The target is the bacterial large ribosomal subunit protein uL24.

Target sequence: MSQSSNKFKVKKGDKVVVLSGKDRGKTGVVEQVLREKSRVIVEGVNIVKRHTKARPPANPQQASRNQQTGGVIEKAAAIHVSNVAVVSPASGKPTRVGFRFEDGRKVRVARRDSVDLDETKKTK

Starting minibinder sequence: GLYEMSDDEAIRYQYLFLDLWYKGLEEEGVPEEERDDIKDEFRAFLREKYGIYAEDDEDTAIMSMALFAKDYSTDEAIALIREFGREYRAAQQQ

Modelled complex:
């Protein structure tokens, strides 16, 4: 196992609740983890409208349809991991994430109720 | 690691920390879009300048500033955040 350099106890697929900002109290499923930025993208949360500027077309005839047009798009922006908390699947309530070791490997646990957050990966 | 705090308590103090964080940085003129990206630098500032260890370790979780918000009064906490904010802003303007 690596040196445990990953500070993020949050993984893609975790349910989280937002702790700050306009979406405080909303929950969603982590869609992506951006480790280099300490951020996550949460489905349906932190949706921002981005106004793209129209750009002059290189050829007006070819740019008649969305080639370089401006517009409004809605996009989930990344949220810093300190602004979310993992939601325990057992209690449905926010929890800190801890670890336990099983056969030399870290297994994430919800500290609130000691339920494993990782699916078993070995023989079943 | 500091394991004694209940999750309900940790959540409450993490909410408090975030409120103080944004208030303190706003008061020092740190641009809003930068405030979330410098929390790790704040933890380093606390550790290096004051010997304050306010970060979750690998064993406790990502709700890392709840203990800081519990262990320091509101006035102390926001003063530290503001001092950090001033230093951060000054470094950015070199």
């Amino acid at each position: 196992m690596s040196q445990s350099s990953n500070k993020f106890k949050v993984k893609k697929g975790d349910k989280v609740v937002v702790l700050s900002g306009k979406d405080r109290g909303k929950t969603g499923v982590v869609e992506q983890v951006l480790r280099e930025k300490s951020r996550v993208i949460v489905e349906g949360v932190n949706i921002v409208k981005r106004h793209t500027k129209a750009r002059p077309p290189a050829n007006p005839q070819q740019a008649s349809r969305n080639q370089q047009t401006g517009g409004v798009i809605e996009k989930a922006a990344a949220i810093h991991v300190s602004n979310v908390a993992v939601v325990s699947p057992a209690s449905g309530k926010p929890t800190r994430v801890g670890f336990r070791f099983e056969d030399g490997r870290k297994v994430r646990v919800a500290r609130r109720d000691s339920v494993d957050l990782d699916e078993t990966k070995k023989t079943k | 690691g500091l394991y004694e705090m209940s999750d309900d308590e940790a959540i409450r103090y993490q909410y408090l920390f975030l409120d103080l964080w944004y208030k303190g940085l706003e008061e020092e003129g740190v641009p809003e879009e930068e405030r979330d990206d410098i929390k790790d630098e704040f933890r380093a500032f606390l550790r290096e300048k004051y010997g304050i260890y306010a970060e979750d370790d690998e064993d406790t979780a990502i709700m890392s500033m709840a203990l800081f918000a519990k262990d320091y009064s509101t006035d102390e906490a926001i003063a530290l955040i503001r001092e950090f904010g001033r230093e951060y802003r000054a470094a950015q303007q070199q």

Nothing here is measured; every structure and every effect on binding is a prediction.

## Trial 1: positions 6 and 18

Substituting S to W at position 6 and L to Y at position 18 decreases predicted affinity, so the starting design remains the parent. Binder L18, in helix 1, rests against target L19, S20 and N83, whereas loop residue S6 only grazes target R96. Tyrosine may be too bulky for the leucine's site, but the variant cannot be placed reliably and neither substitution is isolated.

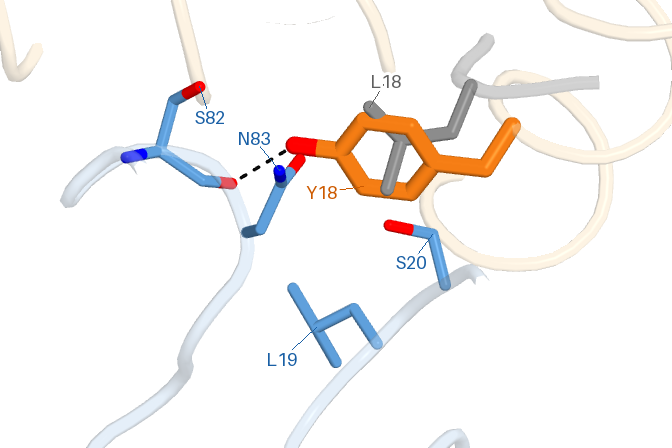
L to Y at position 18, with the old side chain in gray, the new in orange, and target L19, S20, S82 and N83 in blue. Only one of the repeated predictions is pictured each time, with dashes for its possible hydrogen bonds; the text counts only contacts that most of the models share.

## Trial 2: position 36

With D to N at position 36, predicted affinity decreases sharply. In the parent, this helix 2 aspartate lies against target H80 and hydrogen bonds to target N83; the variant has no well-defined binding mode. Asparagine is similar in size but neutral, which suggests that the carboxylate itself matters.

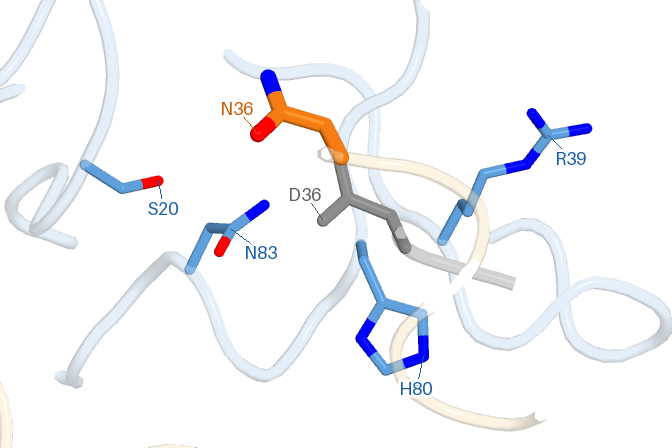
D to N at position 36, with target S20, R39, H80 and N83.

## Trial 3: positions 22, 36 and 59

This trial combines Y to G at position 22, D to E at position 36 and D to N at position 59, and predicted affinity decreases. Glycine removes a side chain that meets target S20 and hydrogen bonds to target N83. Glutamate keeps the charge of binder D36 but may reach too far, while binder D59 only brushes target V97. The variant's placement is uncertain, and the cause is unresolved.

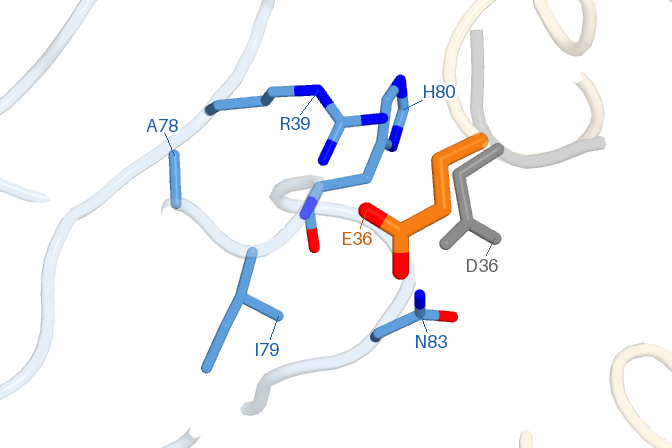
D to E at position 36, overlaid on the parent's pose, with target R39, H80 and N83.

## Trial 4: positions 59 and 74

D to L at position 59 and T to R at position 74 together increase predicted affinity, and this variant becomes the parent. Neither new residue, in helices 3 and 4 respectively, touches the target consistently. The binder shifts, bringing its Q14 against target L19 and losing the hydrogen bond from its E58 backbone to target K9. These contacts do not clearly explain the gain.

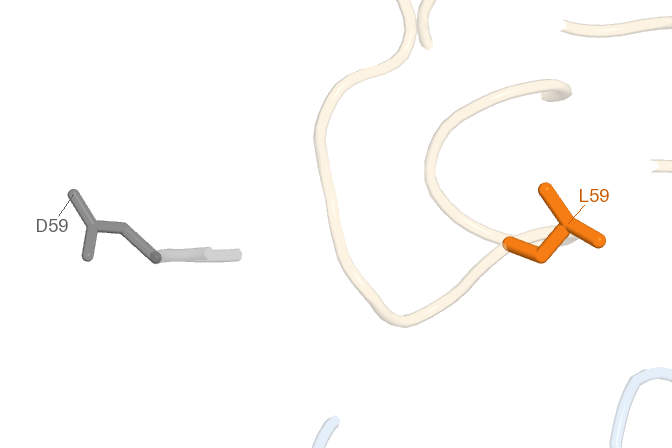
D to L at position 59, with the old binder overlaid on the new pose and no target residue near enough to draw.

## Trial 5: positions 15 and 36

After Y to M at position 15 and D to H at position 36, predicted affinity decreases. Methionine keeps the tyrosine's contact with target L19 but not with target R24. Histidine gives up the aspartate's hydrogen bonds to target H80 and N83 and only skims that surface. Either loss could be responsible. The binder moves, and new hydrogen bonds from its Q14 to the target S82 backbone and from its D37 backbone to target R39 apparently do not compensate.

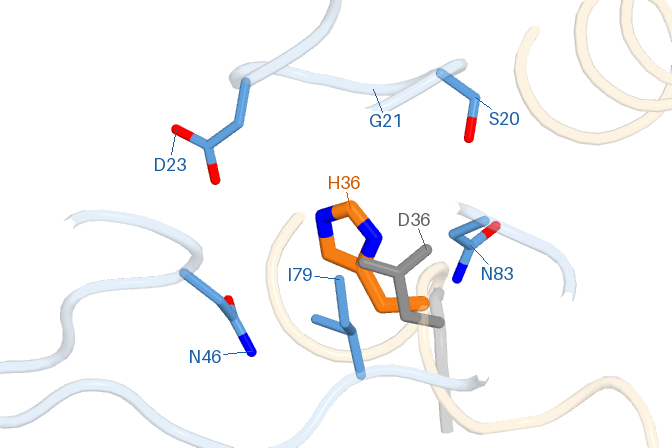
D to H at position 36, with the old binder overlaid on the new pose, near target S20, G21 and N83.

## Trial 6: positions 7, 8 and 36

The substitutions are D to E at position 7, D to E at position 8 and D to N at position 36. Predicted affinity decreases greatly. Binder E7 forms salt bridges with target R96 and R111, and binder E8 retains the bridge to target R112. Binder N36 still hydrogen bonds to target N83 but leaves H80, and in the shifted complex binder Q14 loses target L19. Given trial 2, the asparagine is the likeliest cause.

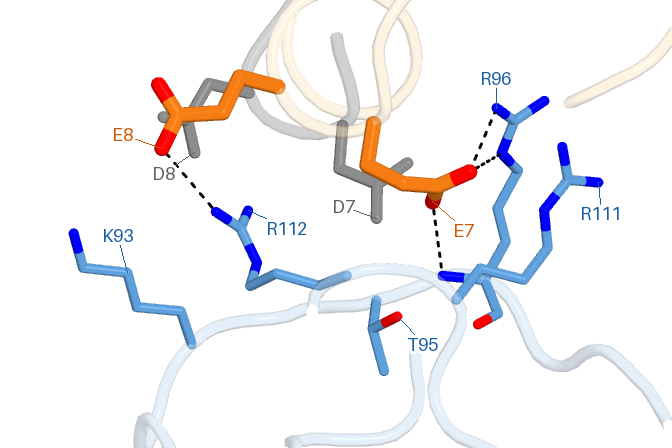
D to E at positions 7 and 8, with target T95, R96, R111 and R112.

## Trial 7: positions 7, 36 and 58

Combining D to W at position 7, D to T at position 36 and E to K at position 58 produces a large decrease in predicted affinity. In the parent, D7 pairs with target R96, E58 pairs with target K9, and D36 holds target H80 and N83. Removing these acids, and placing a lysine beside target K9, probably suits this basic surface poorly, although no dependable complex emerges.

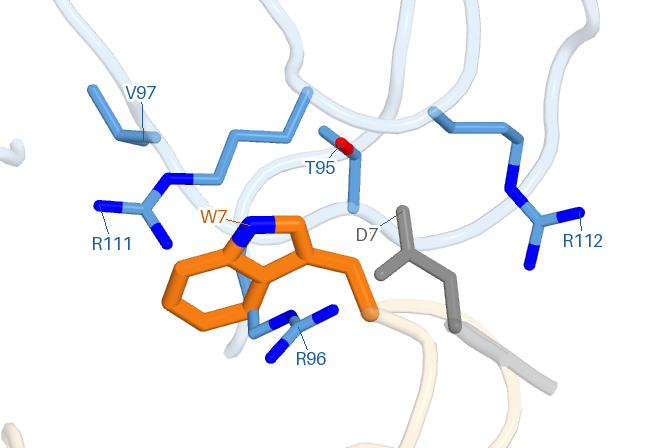
D to W at position 7, overlaid on the parent's pose, with target R96, R111 and R112.

## Trial 8: positions 10, 15 and 18

Helix 1 receives A to E at position 10, Y to M at position 15 and L to H at position 18, and predicted affinity decreases steeply. The parent's Y15 and L18 together cover target L19, S20 and R24, while its A10 lightly touches target R96. A polar histidine may disrupt the hydrophobic packing around target L19, but the variant's geometry is unresolved and the effects cannot be separated.

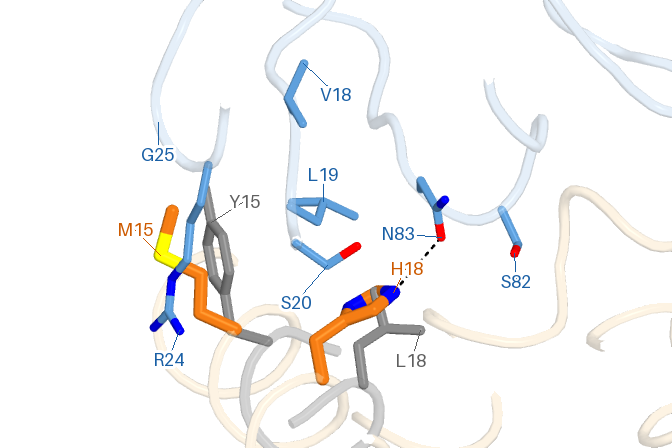
L to H at position 18 and Y to M at position 15, with target L19, S20, R24 and N83.

## Trial 9: positions 18, 67 and 74

With L to N at position 18, L to Q at position 67 and the reversion R to T at position 74, predicted affinity decreases markedly. Of these parent residues, only L18 steadily contacts the target, at L19 and S20. The variant has no reliable orientation. Lost nonpolar packing is a plausible cause, though glutamine could also disturb the fold around helix 3.

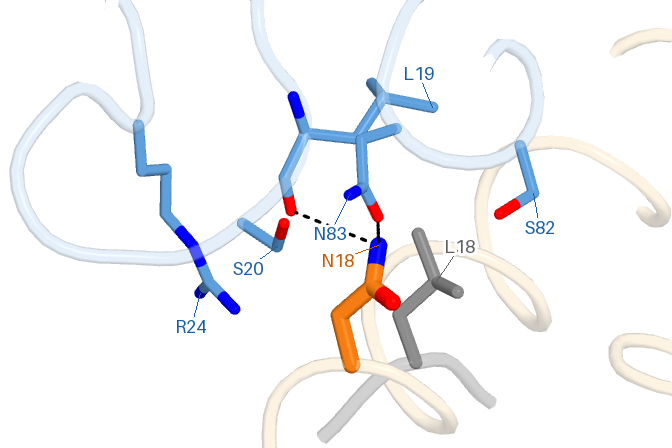
L to N at position 18, with target L19, S20, R24 and N83.

## Trial 10: position 37

On its own, D to N at position 37 decreases predicted affinity. The salt bridge from this helix 2 residue to target R39 becomes a hydrogen bond. Although binder Q14 gains a hydrogen bond to the target S82 backbone, the arginine appears to favor a charged partner over a neutral amide.

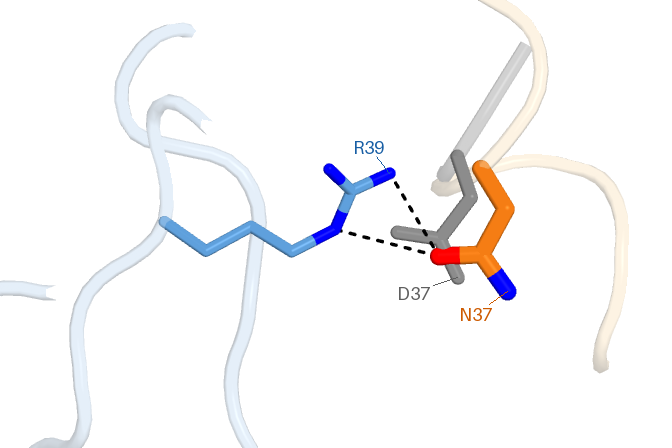
D to N at position 37, with the old binder overlaid on the new pose, beside target R39.

## Trial 11: positions 11 and 39

Pairing I to E at position 11 with K to N at position 39 strongly decreases predicted affinity. In the parent, I11 sits against target P94, and K39 hydrogen bonds to target S82 and N83. Glutamate would put a charge beside the nonpolar proline ring, and asparagine may lack the lysine's reach. Either could matter, but the variant's contacts are too uncertain to tell.

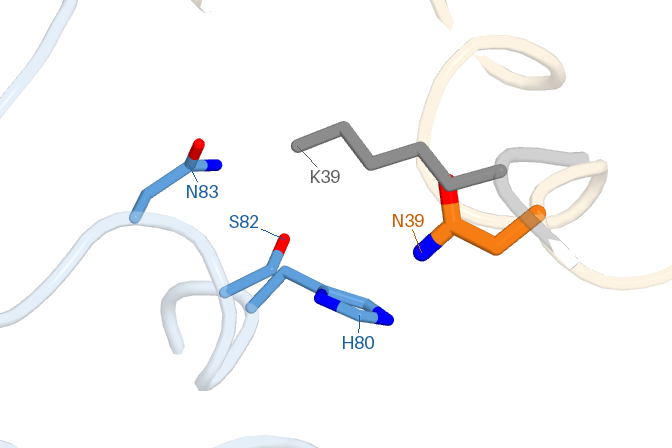
K to N at position 39, overlaid on the parent's pose, with target H80, S82 and N83.

## Trial 12: position 22

The single substitution Y to L at position 22 causes a large decrease in predicted affinity. Tyrosine lies against target S20 and hydrogen bonds to target N83, whereas leucine makes only marginal contact with target G21. A purely nonpolar, branched side chain may be a poor match for this polar patch.

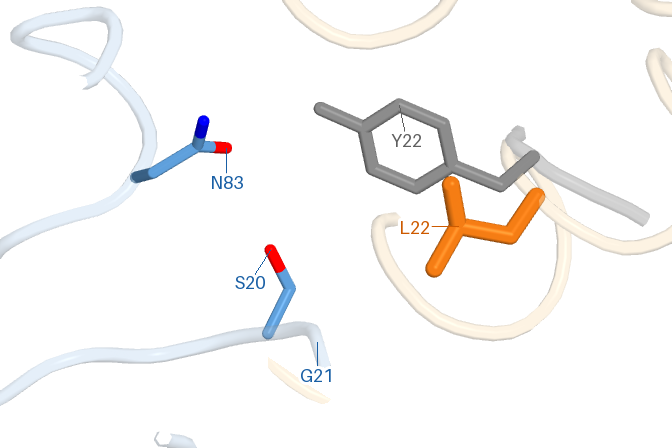
Y to L at position 22, with target S20, G21 and N83.

## Trial 13: positions 4, 18 and 84

This variant carries E to D at position 4, L to N at position 18 and F to K at position 84. Its predicted affinity decreases sharply, and it adopts no clear position on the target. Binder E4 and F84 have no lasting target contacts, so loss of the leucine's packing against target L19 and S20 is again suspect. Lysine might also destabilize helix 4.

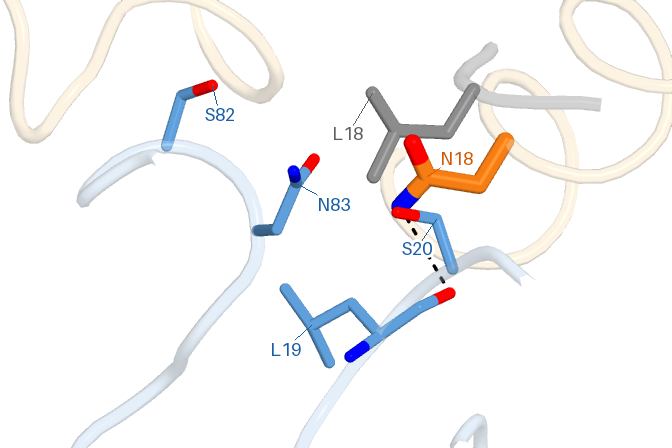
L to N at position 18, with target L19, S20, S82 and N83.

## Trial 14: position 7

When D to E at position 7 is made alone, predicted affinity increases, giving a new parent. Glutamate preserves the salt bridge to target R96 and the contact with R112. Its hydrogen bond moves from the backbone of target R112 to that of R96, and it now also lies along target R96 and R111. The extra methylene seems to fit the acid more closely among these arginines. This supports attributing the loss in trial 6 to the accompanying substitutions.

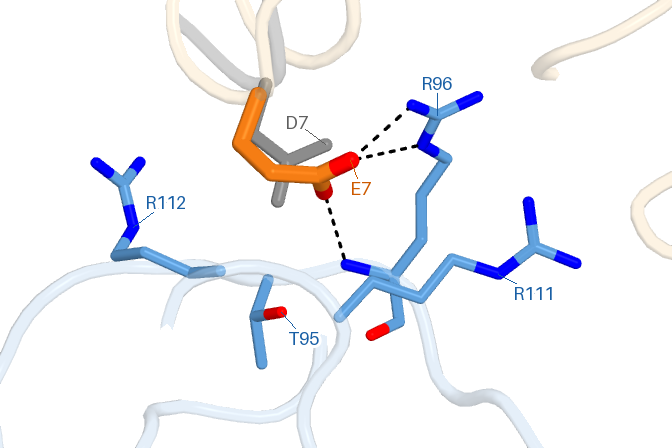
D to E at position 7, with target T95, R96, R111 and R112.

## Trial 15: positions 22, 62 and 80

Together, Y to N at position 22, I to Y at position 62 and L to I at position 80 increase predicted affinity, and all are carried forward. Binder N22 loses the tyrosine's hydrogen bond to target N83 and just reaches target S20. Binder Y62 grazes target K9 and R111, binder I80 has no stable target contact, and the binder D36 backbone loses its hydrogen bond to target H80. The contacts do not account for the gain, and no single substitution can be credited. Asparagine may be tolerated where leucine is not because it is polar.

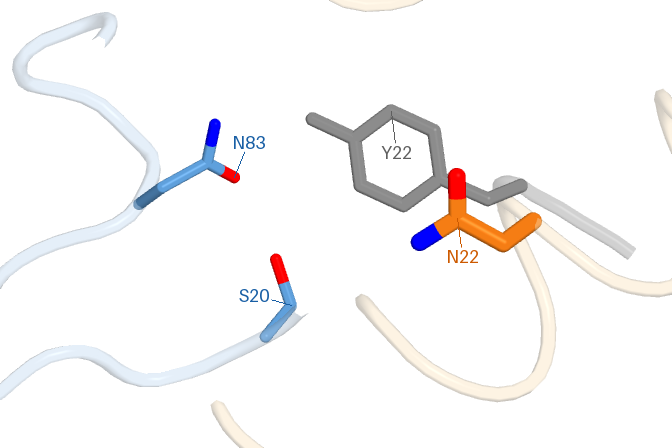
Y to N at position 22, with target S20 and N83.

## Trial 16: positions 18 and 22

L to N at position 18 accompanies the reversion N to Y at position 22, and predicted affinity decreases greatly. Binder Y22 recovers its contacts with target S20 and N83, and binder Y62 now meets target V81. However, binder N18 retains only target S20 and loses L19. As in trials 9 and 13, replacing the leucine is the probable cause.

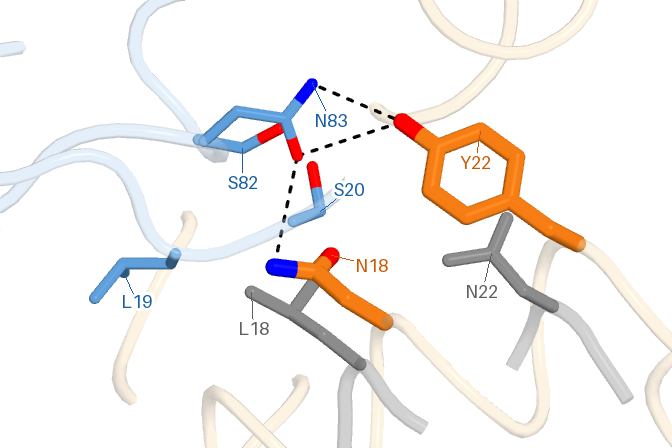
L to N at position 18 and N to Y at position 22, with target L19, S20, S82 and N83.

## Final design and target preferences

The best design comes from trial 15, and its predicted affinity is far above that of the start. It carries D to E at position 7, Y to N at position 22, D to L at position 59, I to Y at position 62, T to R at position 74 and L to I at position 80.

Final sequence: GLYEMSEDEAIRYQYLFLDLWNKGLEEEGVPEEERDDIKDEFRAFLREKYGIYAEDDELTAYMSMALFAKDYSRDEAIAIIREFGREYRAAQQQ

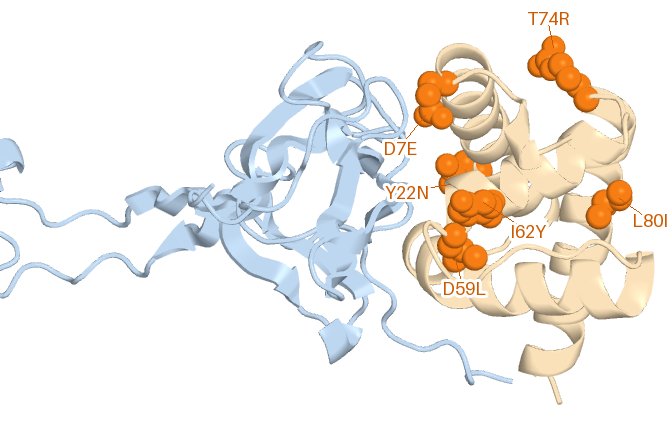
The final complex, with the target in pale blue, the binder in pale orange and side chains that differ from the start as orange spheres.

The confidently modelled final interface combines nonpolar packing with charge pairing. On binder helix 1, the predictions favor keeping L18 and Y15 over target L19, and I11 against target P94. They also favor acids facing the target's basic residues, notably glutamate at position 7 for R96 and aspartate at position 37 for R39. Further salt bridges join binder D8 to target R112, binder D19 to target R24, and binder D57 and E58 to target K9. At the polar patch of target H80, S82 and N83, the favored binder residues are D36 and, on weaker evidence, K39.

The predictions argue against neutralizing binder D36 or D37, and against leucine at position 22, where tyrosine or asparagine is accommodated. They also disfavor polar or bulkier replacements for binder L18: every variant carrying one has lower predicted affinity, although each also contains other substitutions.